Reading mutations in an antibody against FMN reductase

The target is an FMN reductase from Actinomycetes: MRLAVVTAGLRRPSSTRLLADRLTEATVAALGTATVEVIEVRDHAHDLVNHMVSGYPSDTLAPAIDAVAGAAGLIAVTPTVSASYSALFKAFFDVLEQDALRGTPVLAAATGGTARHSLVLDHAVRPLFAYLHAEVVPTTVFASPEDWGGAVAPSRLADRVTRAAEELATRMTRRGDPPPRDPYAPVPFDTLLPGA

The starting binder is an antibody Fv: VH: EVQLVESGGGLVQPGGSLRLSCAASGFTFREYEMNWVRQAPGKGLEWVSYIILLGVLTYYADSVKGRFTISRDNAKNSLYLQMNSLRAEDTAVYYCAREKIVTYNGDFFIIFDYWGQGTLVTVSS VL: DIVMTQSPLSLPVTPGEPASISCRSSQSLSSSNGNNYLDWYLQKPGQSPQLLIYLVSKRYSGVPDRFSGSGSGTDFTLKISRVEAEDVGVYYCMQTYEWPTFGQGTRLEIK

Predicted structure:
């Protein structure tokens, strides 16, 4: 069973990547076993821009897109930037083919400087995946610095991580890996450009 | 107190294989990400590999990717590095290093707060 | 990869005198919160590396206050106000903005 993890942290280590790693560990624990593919979106920043202009992915971006499209489930984690998801997070999902995430179970998560930014999940992240026809699990996860070691209850974050991961694992088990792309689907205009 | 003890180094021919071990004691091993760092004789330090808490995710320097495999056994408090297709440039002292995550001013960063004594790997024909 | 460049590579010092070691990164190590991801390690003769300074200027437990660090962005400095015999060894800067990379090392020796 394949699990894709998309993380849009701007550096390593980052709170975004730390949250992604904890969600990944919890989801694999709930599945028992899984093949995990981690996509660090910042490693594809130039290729994403090139794809948005030219209409086709590089040799390194194409496998990342395919890993997400072929996954039984997705963990998607973004930092909060300007009260929204990061630009790189959005750019990665913008280059996916139509219906690539249709019916895909998604665990959506975000990080931010204060807990007040947790609404980014409801106002930006969930609507993005709704547009993509993905199935975001009911529990989303937000982490701020105080969630990792402050006086605020660290076990509350751990409990939400476990709950969200179990929700994702259950939906992944019921759905399985998506079928191969339909060979009879219309060819997108941008795949007809020279060099595609 | 906190101790990390590497073993398994030795002399091996190019193309050969070797498995390094790092025995951990004095702390709750499964609560720490772990790294391998190497130092060629008379040279500086080079990060080699990283493994997360339960071993689900692993990462490698480009120079060793596809040839080395990091693993851990939390029940035995042990970290491993399987080295295949060894080359002369892999000759080094190999250290295991404990990673500690520190938060400050809204960011996360890491330190290597404890290192083992190292084990020497020599790749020579 | 982020390249870390140290200068000087060899630093002979008279005991009691100050010492200064420079580290330059190929790209900024600064986060949007103003933190810089630069650490200093000391490897004494025959020993494994040990953490000396983290986050540019924070002394690790047990490190004497004669050690200080400064800098931001791409330029960083480790200073020893009065060098002692026990300070002999190789000093490495390390960045953790990305996967770790180390400077080449600065060998500090007593004249």
């Amino acid at each position: 069973m394949r699990l894709a993890v998309v993380t849009a942290g701007l550096r390593r280590p980052s709170s975004t990547r730390l949250l992604a790693d904890r969600l990944t560990e919890a989801t694999v624990a709930a599945l028992g076993t899984a093949t995990v593919e981690v996509i660090e979106v910042r490693d594809h920043a130039h290729d994403l821009v090139n794809h948005m202009v030219s209409g086709y992915p590089s040799d390194t971006l194409a496998p990342a897109i395919d890993a997400v499209a072929g996954a039984a489930g997705l963990i998607a984690v973004t930092p909060t930037v300007s009260a929204s998801y990061s630009a790189l997070f959005k750019a990665f999902f913008d280059v996916l083919e139509q219906d690539a995430l249709r019916g895909t179970p998604v665990l959506a998560a975000a990080t931010g400087g204060t807990a007040r930014h947790s609404l980014v999940l409801d106002h930006a992240v969930r609507p993005l995946f709704a547009y993509l026809h993905a199935e975001v699990v009911p529990t989303t996860v937000f982490a701020s610095p105080e969630d990792w070691g402050g006086a605020v209850a660290p076990s509350r974050l751990a409990d939400r991580v476990t709950r969200a991961a179990e929700e994702l694992a259950t939906r992944m088990t019921r759905r399985g890996d998506p079928p191969p792309r339909d060979p009879y689907a219309p060819v997108p205009f941008d795949t007809l450009l020279p060099g595609a | 107190e906190v101790q990390l003890v590497e073993s398994g180094g030795g002399l091996v021919q190019p193309g050969g294989s070797l498995r390094l071990s790092c025995a951990a004691s004095g702390f709750t091993f499964r609560e720490y990400e772990m790294n391998w760092v190497r130092q060629a004789p008379g040279k500086g330090l080079e990060w080699v590999s990283y493994i997360i808490l339960l071993g689900v995710l692993t990462y490698y320097a480009d120079s060793v990717k596809g040839r080395f495999t990091i693993s851990r056994d939390n029940a035995k408090n042990s970290l491993y590095l399987q080295m295949n297709s060894l080359r002369a440039e892999d000759t080094a002292v190999y250290y295991c290093a404990r990673e500690k995550i520190v938060t400050y001013n809204g960011d996360f960063f890491i330190i290597f707060d404890y290192w083992g004594q190292g084990t020497l790997v020599t790749v020579s024909s | 990869d982020i390249v870390m460049t140290q200068s000087p590579l060899s630093l002979p010092v008279t005991p009691g005198e100050p010492a200064s070691i420079s580290c330059r990164s190929s790209q900024s190590l600064s986060s949007s919160n103003g933190n810089n991801y630069l650490d200093w390690y000391l490897q004494k003769p025959g020993q494994s590396p040990q953490l000396l300074i983290y986050l540019v200027s924070k002394r690790y437990s047990g490190v004497p206050d004669r050690f200080s660090g400064s800098g931001s962005g791409t330029d960083f400095t480790l200073k020893i106000s009065r060098v002692e015999a026990e300070d002999v060894g190789v000093y490495y800067c390390m960045q953790t903005y990305e996967w770790p990379t180390f400077g080449q090392g600065t060998r500090l020796e007593i004249k």

The site centres on a target loop carrying R11 and R12 and the following helix, which presents R17, L18, D21, R22, E25 and V28, with W148 nearby. The light chain meets the loop, heavy CDR2 lies along the helix, and heavy CDR3 reaches both. Binder residues are marked heavy or light, and numbering is sequential along each chain. Every structure and outcome here is computed rather than measured. Each mutant is made from the best design so far, called the working design, and compared with it.

1. Are heavy L53Y and light Y37W bad news for binding? Result: Yes, predicted binding suffers badly. In the working design, heavy L53 rests against target R22, and light Y37 hydrogen-bonds to target R11. Both replacements are bulkier, and tryptophan lacks tyrosine's hydroxyl. Either might disturb the fit, but the mutant has no reliable placement to inspect.

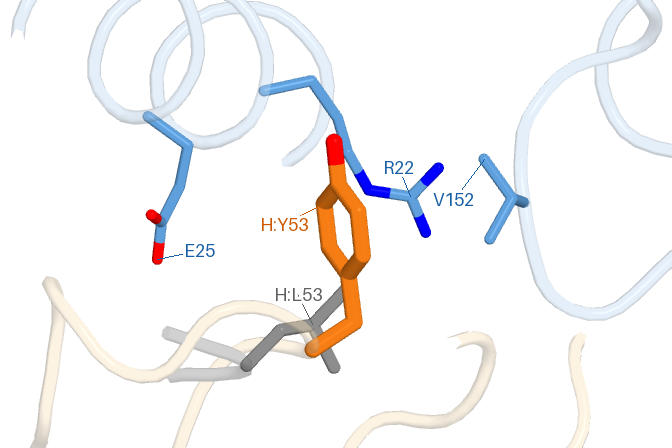
Heavy L53Y near target R22 and E25, with the old side chain gray, the new one orange and target residues blue. Here and below, any dashes link polar atoms that lie close in one sampled model; the discussion ignores those that don't recur across predictions.

2. With heavy L53A, light Y37P and light Y97G, is binding tightened or loosened? Result: Loosened, the prediction says. Both light tyrosines lie against target R11, and proline and glycine offer no comparable surface. Losing those rings may matter, though the new contacts are uncertain and heavy 53 shrinks too.

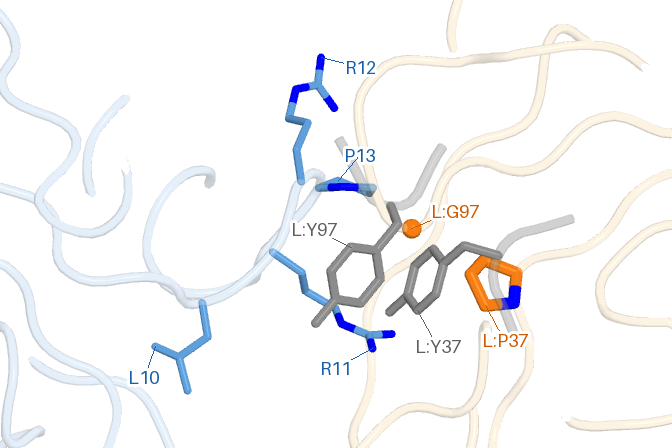
Light Y97G and Y37P beside target L10, R11, R12 and P13.

3. Would passing over heavy L53S with light Y97S mean missing a better binder? Result: No, computed binding declines. Serine could in principle keep the backbone hydrogen bonds to target E25 and R12, but offers little to set against target R22 and R11. With no dependable bound structure, lost packing remains an inference.

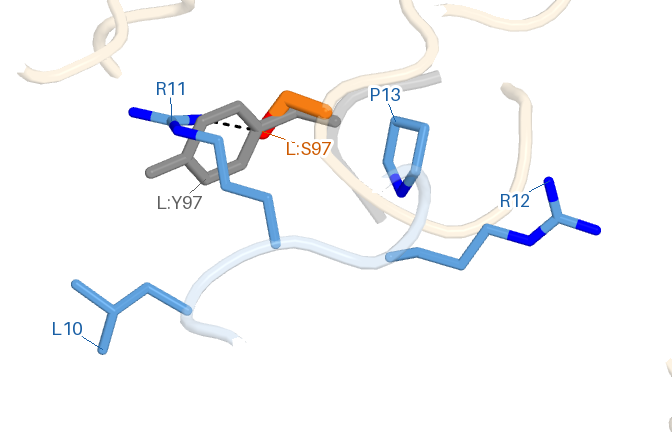
Light Y97S beside target R11 and R12.

4. Does the mutant with heavy L53P, L57E and Y59Q bind more tightly than the working design? Result: No, predicted binding is far weaker. Heavy L57 nestles among target T24, V36 and V38, a largely nonpolar patch that probably suits glutamate poorly. Glutamine also removes the heavy Y59 ring from target R17. The mutant's position is unresolved, and the three effects cannot be separated.

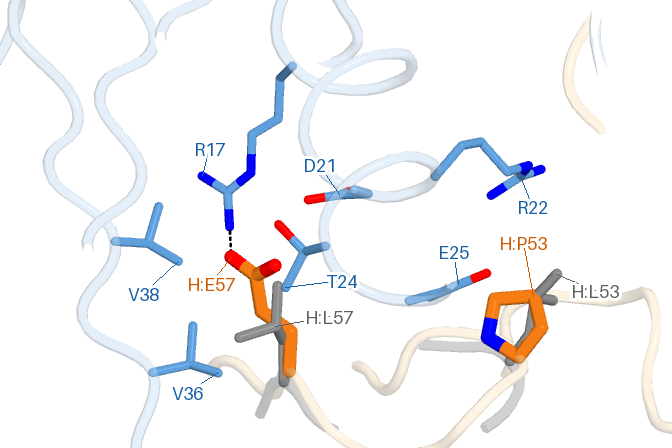
Heavy L57E and L53P with target R22, T24, E25, V36 and V38.

5. Do heavy L53Y, heavy Y59E and light E98Y hurt or help binding? Result: They hurt severely in the model. Heavy Y59 gives target R17 both packing and a hydrogen bond, which an opposite charge may not replace. Light E98 holds target R12 through its backbone, so that mutation is harder to interpret. No trustworthy complex emerges to settle either point.

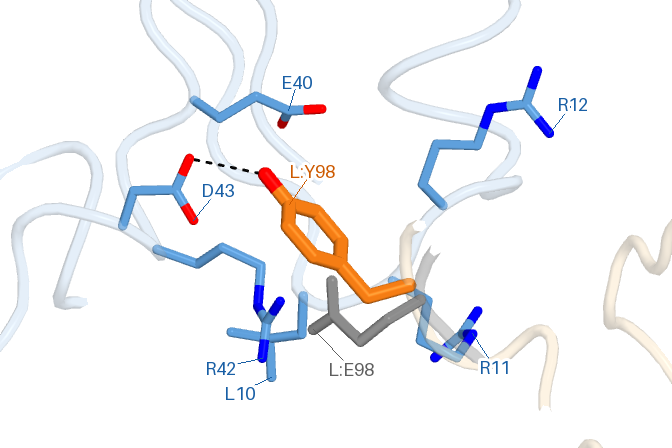
Light E98Y near target R12, E40, R42 and D43.

6. Would heavy Y59S, heavy F108R and light E98Q hurt the binder's grip? Result: Yes, the expected grip is much weaker. Heavy F108 fits against target S14, S15, L18 and W148. Arginine brings charge to this partly hydrophobic surface, while serine strips away the ring beside target R17. Both are plausible costs, although the new arrangement is uncertain.

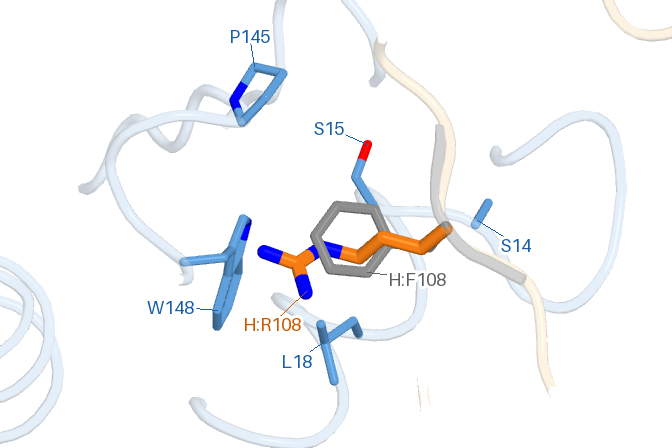
Heavy F108R, overlaid on the earlier design's pose, near target S14, L18 and W148.

7. Are heavy V56T and I101V bad news for binding? Result: Yes, computed binding falls sharply. Heavy V56 touches target V28, and heavy I101 touches target L18. Threonine adds polarity to the first hydrophobic pairing and valine trims the second. The mutant cannot be placed reliably, and these contacts alone do not explain so large a loss.

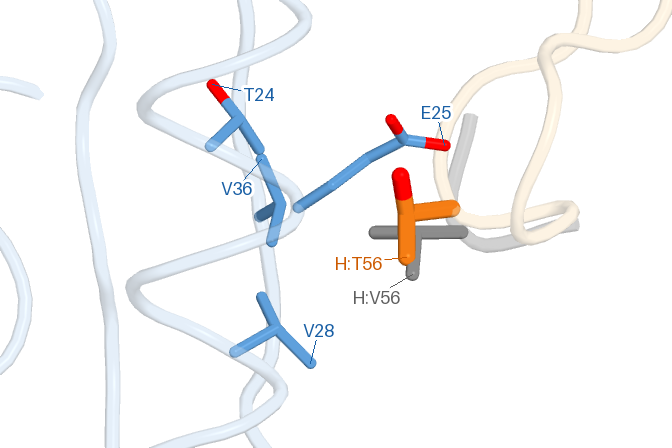
Heavy V56T, overlaid on the earlier design's pose, near target E25 and V28.

8. With heavy L57Y and G106Y, is binding tightened or loosened? Result: Greatly loosened, by prediction. One ring must fit where leucine meets target T24, V36 and V38. The other replaces a flexible glycine that only grazes target P145. Crowding or a changed loop shape is possible, but there is no firm structure to check.

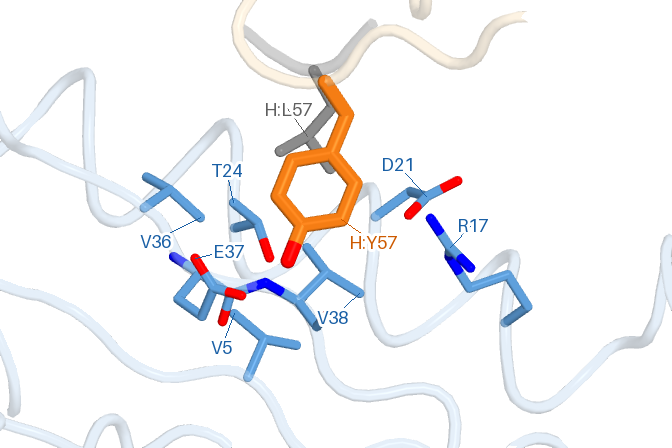
Heavy L57Y, overlaid on the earlier design's pose, among target T24, V36 and V38.

9. Would passing over heavy E33V, Y50P and F109Y mean missing a better binder? Result: No, predicted binding is about the same. Heavy 33 loses its salt bridge to target R22, heavy 50 leaves target R12, and heavy L57 leaves target V38. Heavy 109 stays peripheral. A new backbone hydrogen bond from heavy F108 to target R11 may compensate, or the lost contacts may contribute little. The starting binder remains the working design.

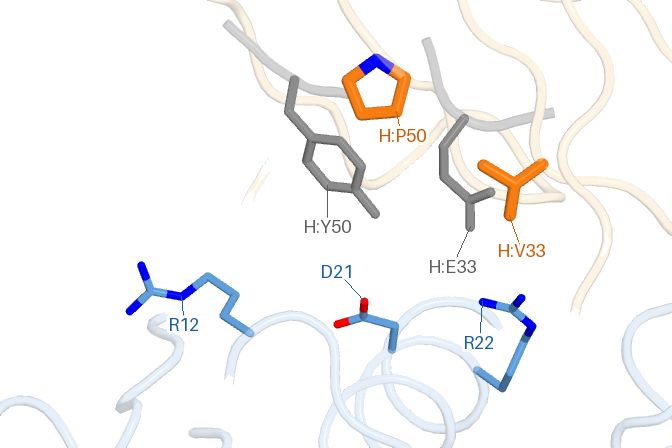
Heavy E33V and Y50P with target R12, D21 and R22.

10. Does the mutant with heavy E33Q, L57N and F108S bind more tightly than the working design? Result: No, modelled binding is far weaker. Its contacts are unresolved, but polar groups replace the hydrophobic ones facing target V36 and L18. Since mutant 9 tolerates losing the heavy E33 salt bridge, heavy 57 and 108 are the likelier causes.

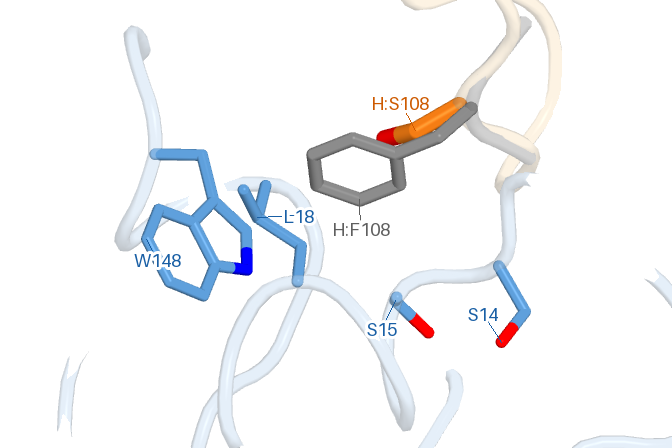
Heavy F108S, overlaid on the earlier design's pose, near target S14, S15, L18 and W148.

11. Do heavy L53E and G106A hurt or help binding? Result: They hurt, according to the prediction. Glutamate looks complementary to target R22, but target E25 is also close and could repel it. Alanine may restrict the loop near target P145. An uncertain bound position leaves both ideas open.

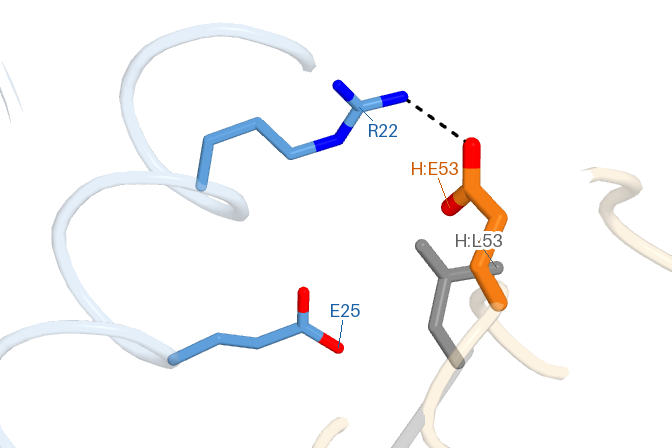
Heavy L53E beside target R22 and E25.

12. Would heavy I52H, V56L and F108Y hurt the binder's grip? Result: Yes, the computed grip weakens greatly. Each mutation enlarges a side chain already in contact, at target E25, V28 and L18 respectively. There may be little spare room, though the model offers no convincing complex to show a clash.

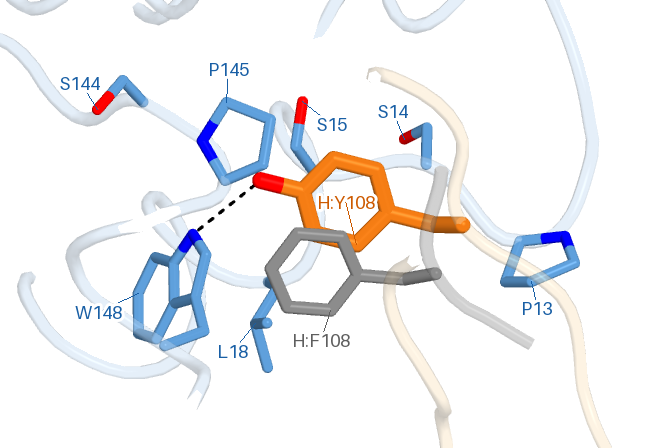
Heavy F108Y among target S14, S15, L18 and W148.

13. Are heavy I52T and L53P bad news for binding? Result: No, good news: predicted binding rises greatly. Isoleucine only leans on target E25, whereas threonine also hydrogen-bonds to it and reaches target D21, so a small hydroxyl seems to suit this acidic patch. Proline gives up most of leucine's contact but may shape the loop favorably. Heavy V56 and F108 gain backbone hydrogen bonds to target E25 and R11 respectively, and heavy L57 meets target D21, although heavy D107 loses its salt bridge to target R11. Neither mutation is tested alone, and both enter the working design.

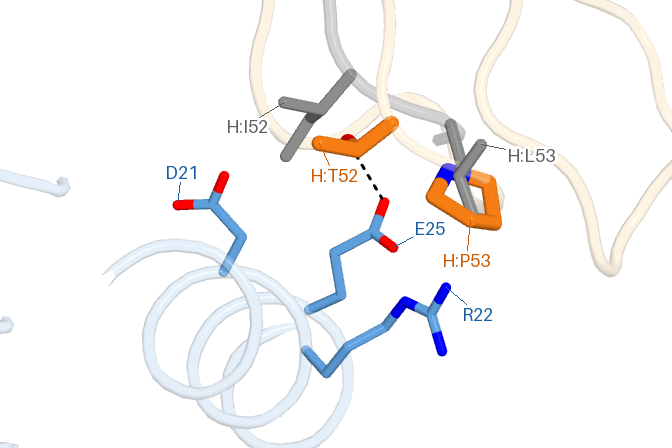
Heavy I52T and L53P with target D21, R22 and E25.

14. With heavy I101V and I110T, is binding tightened or loosened? Result: Seemingly neither, in the model. The smaller side chains still reach target L18 and P13 respectively. This points toward heavy V56T as the trouble in mutant 7, though the backgrounds differ. The working design stays as it is.

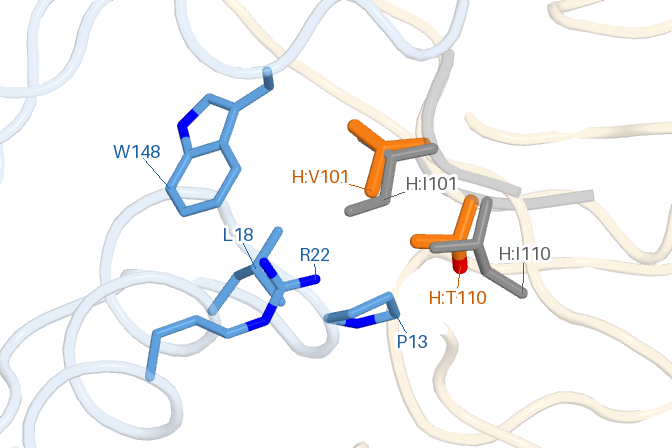
Heavy I101V and I110T near target P13, L18 and W148.

15. Would passing over heavy N105D and G106N mean missing a better binder? Result: Yes, this mutant is predicted to bind better. Heavy N106 settles against target G113, where glycine only skimmed target P145. Heavy 105 has no lasting contact before or after. The salt bridge from heavy D107 to target R11 returns, perhaps because the loop sits differently. Both mutations are carried forward.

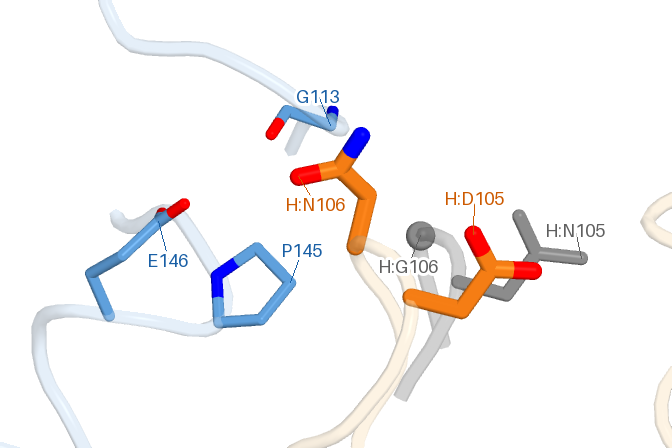
Heavy G106N and N105D near target G113, P145 and E146.

16. Does the mutant with heavy P53L and V56P bind more tightly than the working design? Result: No, expected binding is far weaker. Leucine regains its contacts with target R22 and E25. However, heavy 56 leaves target V28, and both heavy 55 and 56 lose backbone hydrogen bonds to target E25. Proline has no backbone NH to donate, which makes heavy V56P the likelier cause.

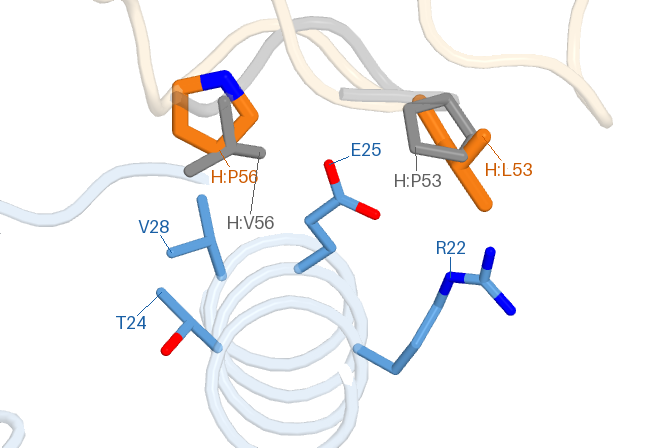
Heavy V56P and P53L with target R22, E25 and V28.

17. Do heavy E99D, F108L and I110T hurt or help binding? Result: They help, by prediction. Heavy L108 keeps the backbone hydrogen bond to target R11 and the packing against target S14 and L18, while trading target P13 and S15 for W148. Heavy I101 now reaches that tryptophan too, suggesting a better hydrophobic fit. Heavy T110 still touches target P13, and heavy 99 has no persistent contact in either design. Credit belongs to the set, and all three are kept.

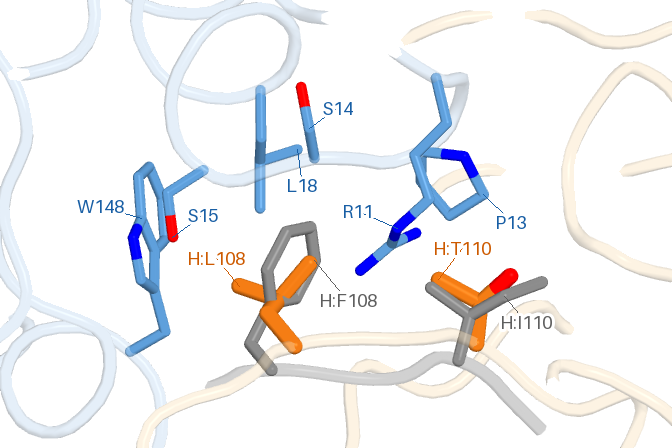
Heavy F108L and I110T with target R11, P13, L18 and W148.

The best design carries heavy I52T, L53P, E99D, N105D, G106N, F108L and I110T, with the light chain unchanged. It has a confidently modelled interface and is predicted to bind far better than the start.

Its sequence is: VH: EVQLVESGGGLVQPGGSLRLSCAASGFTFREYEMNWVRQAPGKGLEWVSYITPLGVLTYYADSVKGRFTISRDNAKNSLYLQMNSLRAEDTAVYYCARDKIVTYDNDLFTIFDYWGQGTLVTVSS VL: DIVMTQSPLSLPVTPGEPASISCRSSQSLSSSNGNNYLDWYLQKPGQSPQLLIYLVSKRYSGVPDRFSGSGSGTDFTLKISRVEAEDVGVYYCMQTYEWPTFGQGTRLEIK

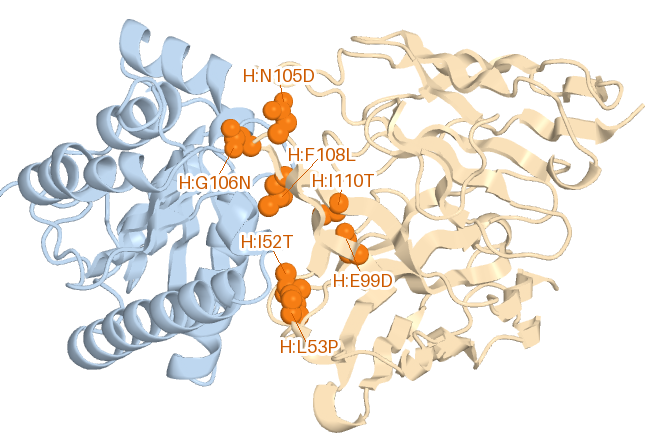
The final complex, with the target pale blue, the binder pale orange and side chains that differ from the start as orange spheres.

Along the helix, the predictions favor surrounding target E25 with hydrogen bonds, from threonine at heavy 52 and the backbone of heavy 54 to 56, with proline at heavy 53. Beside these, they favor valine at heavy 56 for target V28, leucine at heavy 57 for target D21 and T24, and tyrosine at heavy 59 for target R17.

At target L18 and W148, they favor aliphatic side chains at heavy 101 and 108. Around target R11 and R12, the favored design keeps aromatic light Y37, Y97 and W99, the backbone hydrogen bonds of light 97 and 98, and acidic heavy D107.

The predictions disfavor mutants that put proline at heavy 56, add polarity or bulk at heavy 56, 57 or 108, or remove the tyrosines facing target R11 and R17. Because every mutant combines mutations, these preferences for single positions remain inferences.